Designing a nanobody against a Comamonas helix-turn-helix protein

The target is a helix-turn-helix protein from an unclassified Comamonas, or possibly one domain of it. The site is mostly helical, with loops at its edges.

Target sequence: MQEKVAEKAAPTEKKTVGTPDRARIKRLVDAAAGKCHGGFRQLADVMEVHPQLISNWRNGLKTPSPEAQADLAQIAGQNALVAGLMAMIEKTDGNRKKRLQSAYRDWSAKAAANLEKMTSV

Starting nanobody: EVQLVESGGGLVQAGGSLRLFCAASGFTVSDYDIAWLRQAPGKRREWVALILPDGSTSYADSVKDRFTISRDNAKNTVSLQMNSLKPEDTAIYFCARLSSNNGVLWGQGTQVTVSS

Here is the predicted structure of the unmutated complex.
């Protein structure tokens, strides 16, 4: 709906039901920056965003979108798809959230079961 | 720098209970999928239980309703409460960190022996 011109997604604040896990997001930003020899400045360059946005994410003044969290995870050497899905789940509520949580749980259980094959060799 | 260390294994009579612990260093357990797996002598390693960052859990059918995985974020540990133990539960139990592009991080394992 409201889409003005916002960056990829917009802006307006605030009215989500859930509260973002700010400590996890800070750890994610720090992990991504730790893969960059130039720290937060290089991270901002790599992500093609203004350095102030990195700072705002790290300090909880803004919440990175699910796609930004996936990008941070990829830079940090973590699983981008998992990070993006976790961020989407955190951002949703109601039955949609429950269905996405169930899908993630089922997928993760299958992934854990597949370790049986890899480790038994 | 990152590691997982299991503890709490031992010898227990059938029908008894035991609690295993998995201590993590170098990363935060609530950011990752953490699993318990086990390997009995001469058998393939078998998935046992899983806890996700949001706290939801999953179990293999063979341990459902007897084992409980839980997480203590303040201590950065994951544990496995094992009740109603059977001789078939005898195995080395491993914890593993999943959901990383760097592959799976394994602990060294802790032995659980259930005597009949």
């Amino acid at each position: 709906m409201q889409e003005k011109v916002a960056e990829k997604a917009a802006p307006t604040e605030k009215k989500t039901v859930g509260t973002p896990d700010r400590a996890r997001i800070k750890r994610l930003v720090d992990a991504a920056a730790g893969k960059c020899h130039g720290g937060f400045r290089q991270l901002a360059d790599v992500m093609e965003v203004h350095p102030q946005l990195i700072s705002n994410w790290r300090n909880g003044l803004k919440t990175p979108s699910p796609e930004a969290q996936a990008d941070l995870a990829q830079i940090a050497g973590q699983n981008a798809l998992v990070a993006g899905l976790m961020a989407m789940i955190e951002k949703t509520d109601g039955n949609r959230k429950k269905r996405l949580q169930s899908a993630y749980r089922d997928w993760s259980a299958k992934a854990a079961a597949n370790l049986e094959k890899m480790t038994s060799v | 720098e990152v590691q997982l260390v299991e503890s709490g294994g031992g010898l227990v009579q059938a029908g008894g209970s035991l609690r295993l612990f998995c201590a993590a260093s170098g990363f935060t357990v609530s950011d990752y999928d953490i699993a318990w797996l086990r390997q009995a002598p001469g058998k393939r390693r078998e998935w046992v239980a899983l806890i996700l960052p949001d706290g939801s859990t999953s179990y293999a059918d063979s341990v459902k309703d007897r084992f409980t995985i839980s997480r203590d974020n303040a201590k950065n540990t994951v544990s496995l409460q094992m009740n109603s133990l059977k001789p078939e539960d005898t195995a080395i139990y491993f914890c593993a960190r999943l959901s990383s592009n760097n592959g799976v991080l394994w602990g060294q394992g802790t032995q659980v022996t259930v005597s009949s």

Every structure here, and every gain, loss or tie, is computed rather than measured. Residues are numbered sequentially along each chain, not by an antibody scheme. Each trial swaps nanobody residues in the best design so far, and the partners they touch are always the target's.

What do S56N and S99T do in trial 1? Ser56, in CDR2, grazes target Arg105, and Ser99, in CDR3, rests on Val82.

Result: The variant is a better predicted binder, and both swaps stay. Asn56 brushes Gln101 and Arg105, while Thr99 keeps Val82 and adds Trp107. Threonine's extra methyl may improve the fit, though neither swap is tested alone.

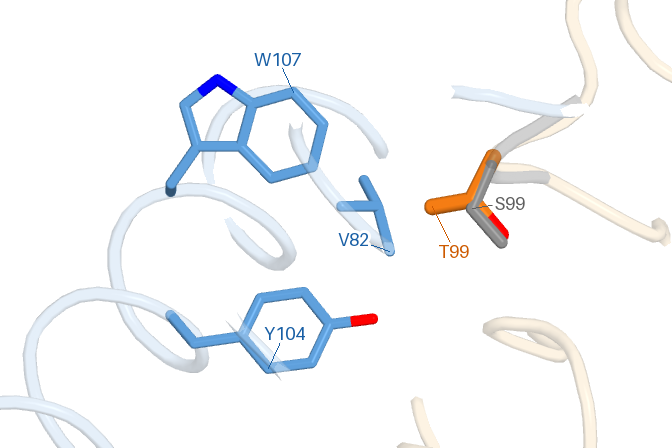
S99T, with the old side chain gray, the new one orange, and target Val82, Tyr104 and Trp107 blue. Throughout, dashed lines are the polar contacts of just the one model drawn; the text follows the consensus of the predictions, so the two can differ.

How do the CDR3 swaps L98Y and N101D fare in trial 2? Leu98 lies against target Ala112 and Leu115. Asn101 touches Gly77 and Gln78, hydrogen-bonding to the latter's backbone.

Result: Predicted affinity is higher, so both are kept. Tyr98 retains leucine's partners, adds Ala111 and hydrogen-bonds to Ser108. Asp101 meets Gln78 and Asn79. A hydroxyl-bearing ring plausibly suits this mostly nonpolar patch with its serine, but either swap could contribute.

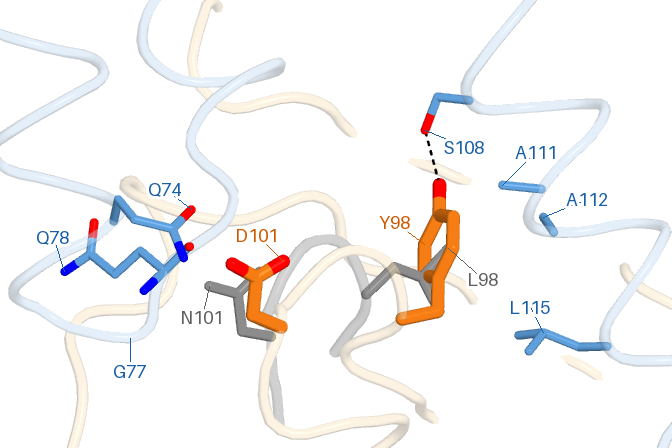
N101D and L98Y with target Gly77, Gln78, Ser108, Ala111, Ala112 and Leu115.

What follows from L52D, N56T and Y98L in trial 3? In CDR2, Leu52 covers target Tyr104 and Arg105, and Asn56 touches Arg105. Tyr98 spans the patch from Ser108 to Leu115.

Result: The design falls far behind in the prediction and is dropped. It cannot be placed reliably on the target. Losing two large contact residues is a possible cause.

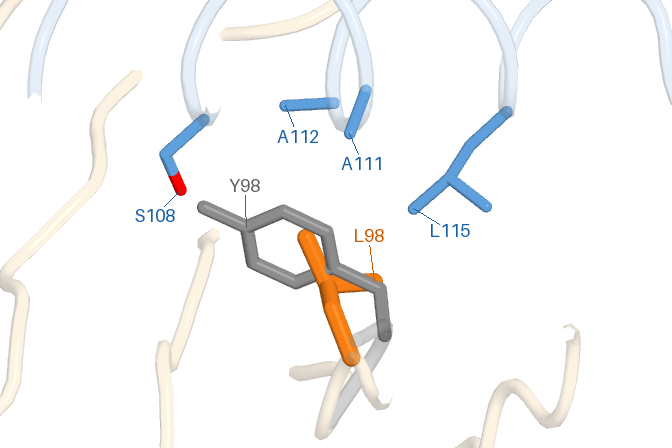
Y98L laid onto the earlier pose, beside target Ser108, Ala111, Ala112 and Leu115.

What about L50H, L52W and Y98V in trial 4? Leu50, in CDR2, touches target Ala109, Leu52 meets Tyr104 and Arg105, and Tyr98 bonds to Ser108.

Result: This is a far poorer predicted binder and is set aside. The nanobody shifts, His50 and Trp52 both reach Ser108, and Val98 touches only Ala111 and Ala112. Crowding in CDR2 or valine's short reach may be responsible.

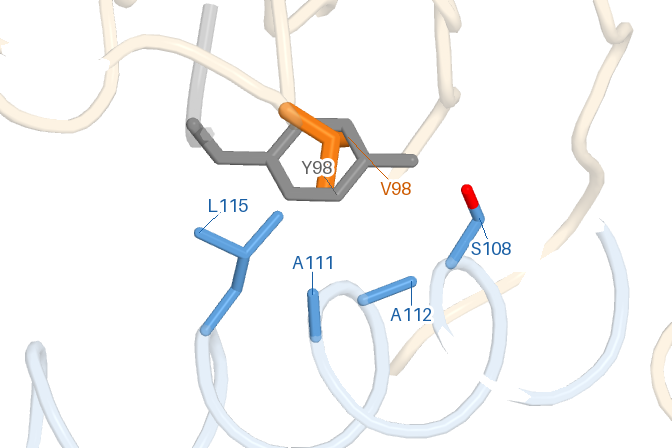
Y98V with target Ser108, Ala111, Ala112 and Leu115.

What does D101G do alone in trial 5? Asp101 sits against target loop residues Gln78 and Asn79.

Result: It comes out ahead in the prediction and is carried forward. Gly101 only skims the loop, but backbone hydrogen bonds appear from binder Ser100 to Asn79 and from binder Val104 to Thr119, while Trp47 loses its bond to Glu116. Glycine's flexibility may help CDR3 settle.

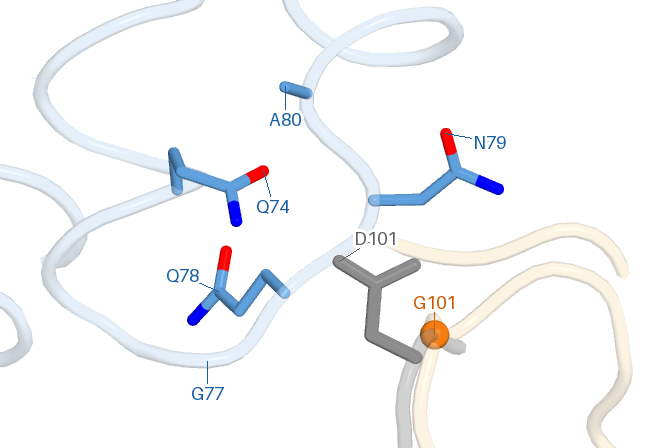
D101G near target Gly77, Gln78 and Asn79.

Does S58A change anything in trial 6? Ser58, in CDR2, leans on target Arg105.

Result: Predicted affinity is about the same, and serine stays. Ala58 still touches Arg105, suggesting that the hydroxyl adds little.

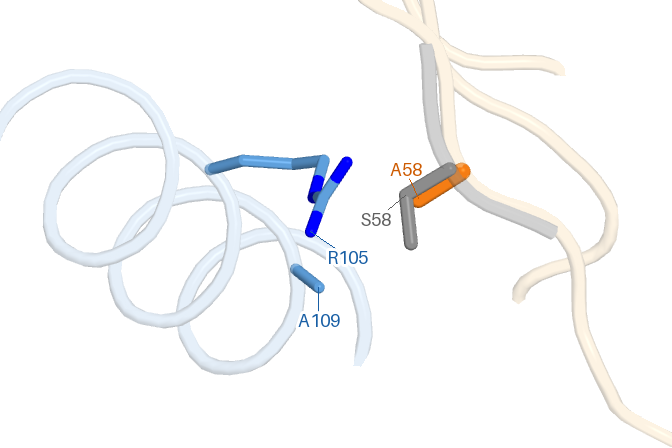
S58A with target Arg105 and Ala109.

Where do L50I and G101R lead in trial 7? Leu50 rests on target Ala109, and Gly101 skims the loop from Gly77 to Asn79.

Result: By the model, the variant is much less likely to bind, and neither swap is kept. No dependable pose emerges, so contacts cannot explain the loss.

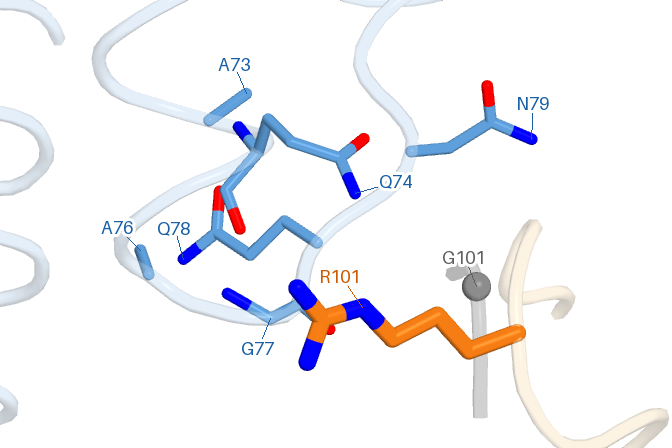
G101R laid onto the earlier pose, near target Gly77, Gln78 and Asn79.

What is the effect of D33S in trial 8? Asp33, in CDR1, hydrogen-bonds to target Tyr104 and Ser108.

Result: Predicted affinity is far lower, so aspartate stays. The variant's placement is uncertain, but serine is probably unable to bridge two hydroxyls as a carboxylate can.

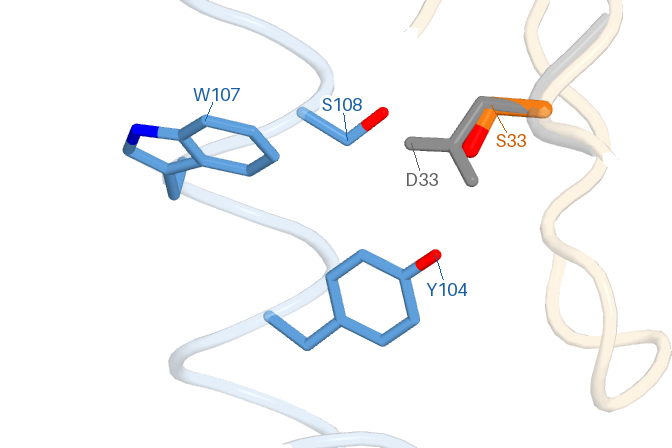
D33S laid onto the earlier pose, with target Tyr104, Trp107 and Ser108.

How do P53Y, S58R and G103T play out in trial 9? Pro53, in CDR2, touches target Met86 and Tyr104, and Ser58 touches Arg105. Gly103, in CDR3, grazes Thr119 and Val121.

Result: Together they make a better predicted binder, and all are kept. In a shifted pose, Tyr53 retains proline's partners, Arg58 adds a salt bridge to Asp106, and Thr103 has no lasting contact. The new charge pair is a plausible contributor, though its effect is not isolated.

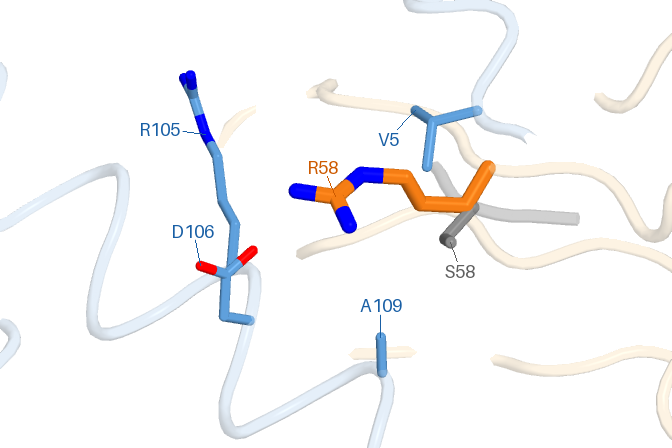
S58R with target Val5, Arg105, Asp106 and Ala109.

What happens with D54H in trial 10? Asp54, in CDR2, forms a salt bridge with target Arg105.

Result: The swap comes out far behind in the prediction and is discarded. No reliable pose is found. Histidine lacks a negative charge, so loss of the salt bridge is the likely reason.

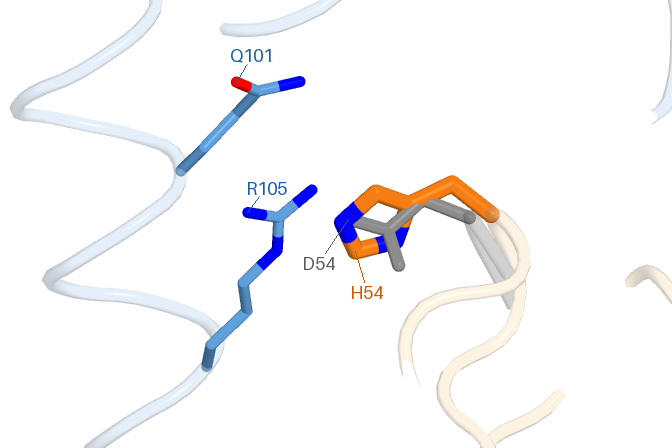
D54H laid onto the earlier pose, with target Gln101 and Arg105.

And T28D with T57N, in trial 11? Thr28, in CDR1, lies against target Arg27, while Thr57, in CDR2, brushes Ala6 and Glu7.

Result: Predicted affinity is much lower, and both threonines remain. The nanobody shifts, neither new residue holds a contact, and binder Leu52 and Arg58 lose their packing against Tyr104 and Arg105, respectively. An acid placed near an arginine need not form a salt bridge.

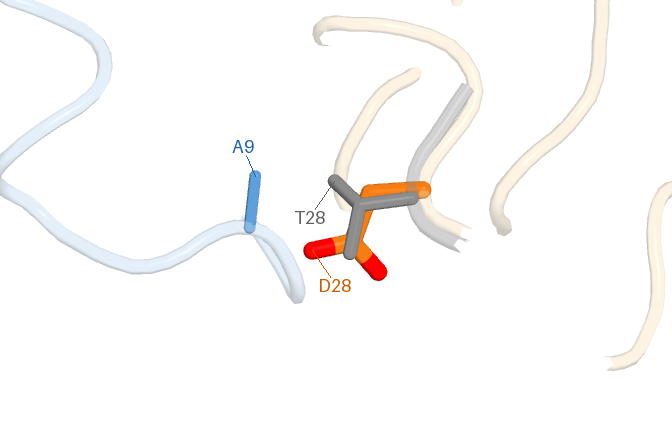
T28D near target Ala9, with the old binder laid onto the new pose.

What do D31E, N56G and T99V bring in trial 12? Asp31, in CDR1, pairs with target Arg27 and touches Arg24, close to the like-charged Asp21. Asn56 rests on Arg105, and Thr99 on Trp107.

Result: The design is far less likely to bind, by the model, and is dropped. Glu31 keeps the salt bridge, but the pose moves, Gly56 only grazes Arg105 and Val99 loses Trp107. Several small packing losses may add up.

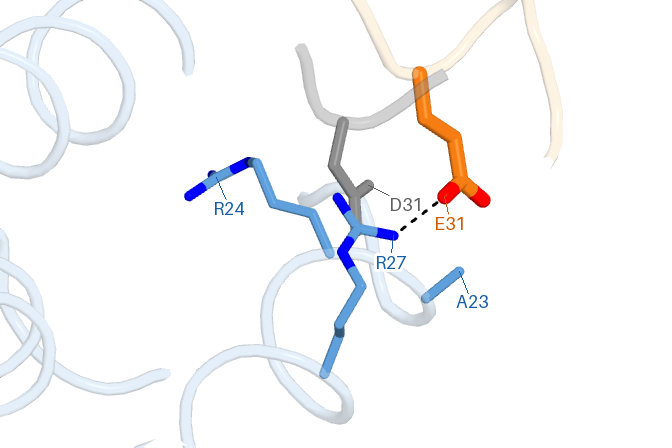
D31E with target Ala23, Arg24 and Arg27.

How do N56S and Y98L, both returns to starting residues, fare in trial 13? Asn56 touches target Arg105, while Tyr98 bonds to Ser108 and covers Ala111, Ala112 and Leu115.

Result: They give a much poorer predicted binder and are not kept. Ser56 hydrogen-bonds to Arg105, but Leu98 loses Ser108 and Ala111, making position 98 the likelier cause.

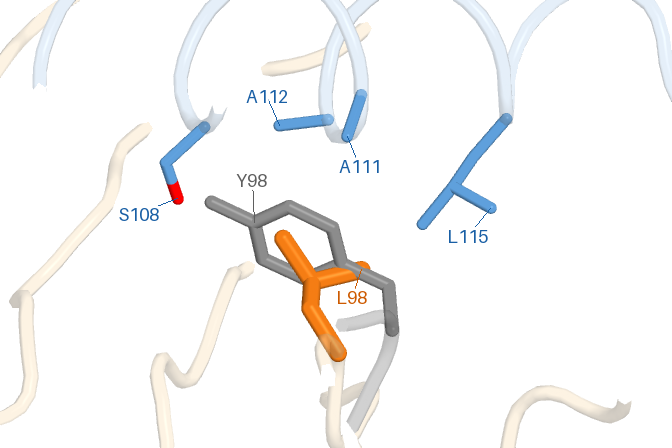
Y98L with target Ser108, Ala111, Ala112 and Leu115.

What if trial 14 pairs Y98L with Y53P? Tyr53 lies on target Met86 and Tyr104, and Tyr98 on the patch from Ser108 to Leu115.

Result: The pair lands far behind in the prediction, and both tyrosines stay. The nanobody shifts, Pro53 touches Val82 and Met86, and Leu98 holds only Leu115. Thinner coverage of the helix bearing target Tyr104 and Ser108 may explain it.

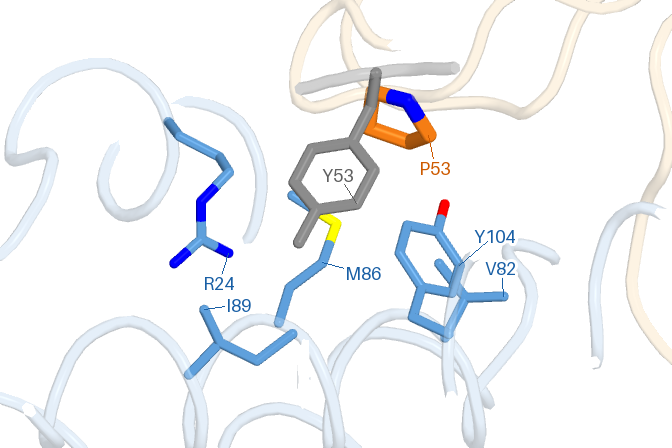
Y53P with target Val82, Met86, Ile89 and Tyr104.

What comes of D54G with Y98L in trial 15? Asp54 pairs with target Arg105, and Tyr98 bonds to Ser108.

Result: Predicted affinity is far lower, and the variant is set aside. It adopts a different pose, with the Gly54 backbone bonding to Tyr104 and Leu98 touching only Leu115. Two polar anchors are gone, which probably lets the nanobody move.

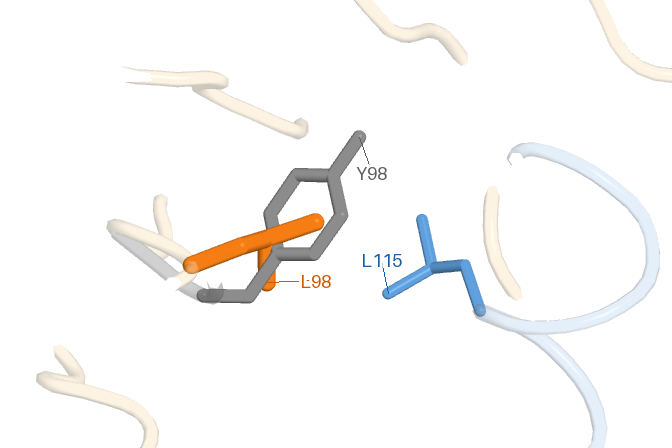
Y98L beside target Leu115, with the old binder laid onto the new pose.

How does the design respond to D33L and D54N in trial 16? Asp33 bonds to target Tyr104 and Ser108, and Asp54 to Arg105.

Result: The model makes binding much less likely, so both aspartates remain. The pose shifts, with Leu33 against Trp107 and Asn54 against Tyr104. Such packing apparently cannot replace the hydrogen bonds and salt bridge.

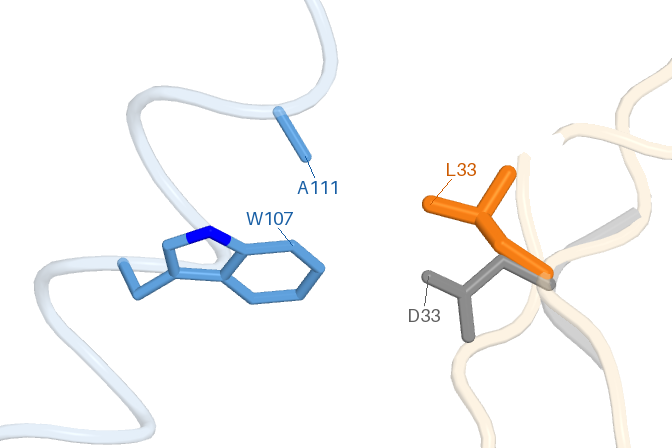
D33L near target Trp107 and Ala111, with the old binder laid onto the new pose.

What does Y32H do in trial 17? Tyr32, in CDR1, lightly touches target Gln78.

Result: The prediction is roughly level, and tyrosine stays. His32 has no stable partner, suggesting a peripheral position. Binder Thr99 and Ser100 gain hydrogen bonds to Asn79 without evident benefit.

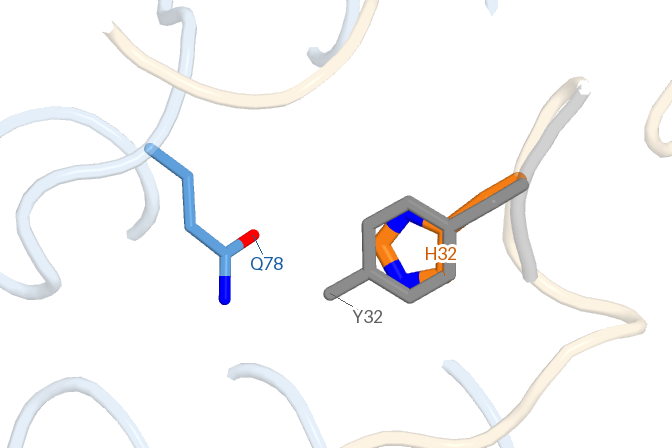
Y32H beside target Gln78.

What about N56V in trial 18? Asn56 rests against target Arg105.

Result: Predicted affinity hardly changes, and asparagine is retained. Val56 also rests on Arg105, so the amide seems dispensable.

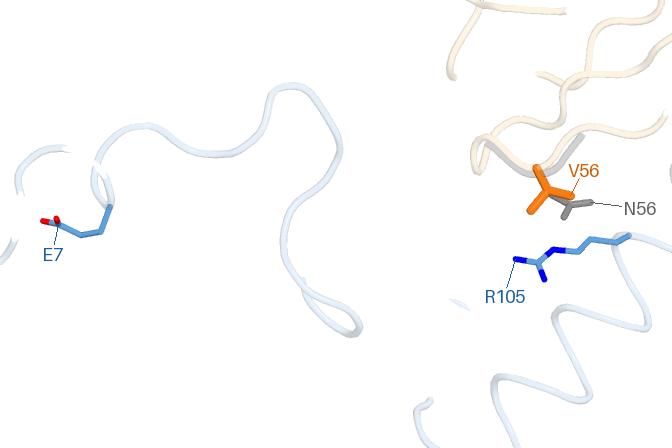
N56V with target Glu7 and Arg105.

The best design overall comes from trial 9 and is a far better predicted binder than the start, with a confidently modelled interface. It carries P53Y, S56N, S58R, L98Y, S99T, N101G and G103T.

Final sequence: EVQLVESGGGLVQAGGSLRLFCAASGFTVSDYDIAWLRQAPGKRREWVALILYDGNTRYADSVKDRFTISRDNAKNTVSLQMNSLKPEDTAIYFCARYTSGNTVLWGQGTQVTVSS

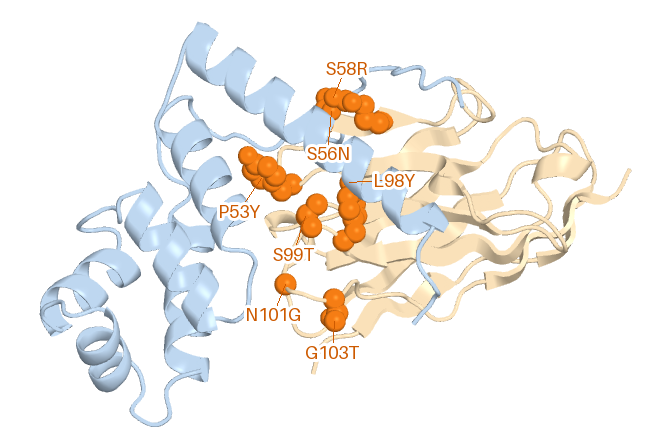
The final complex, with the target pale blue, the binder pale orange and side chains that differ from the start as orange spheres.

What, then, does this target want? The predictions favor a binder that follows the helix from target Tyr104 to Glu116. Binder Asp33 bonds to Tyr104 and Ser108, and binder Asp54 pairs with Arg105; single swaps support both. Tyrosine is favored at binder position 98, bonding to Ser108 while covering Ala111, Ala112 and Leu115, although it is never tested alone.

Around these, the favored design uses binder Leu50, Leu52 and Tyr53 for packing, and framework Leu37 and Trp106 against target Leu115. Binder Arg58 and Asp31 supply opposite charges for Asp106 and Arg27. Glycine is preferred to aspartate at binder position 101, while positions 32 and 56 tolerate the single swaps tried. The predictions argue against removing the acid at binder position 33 or 54, and against combinations that shrink Tyr98, replace the CDR2 leucines or alter Thr28 or Asp31.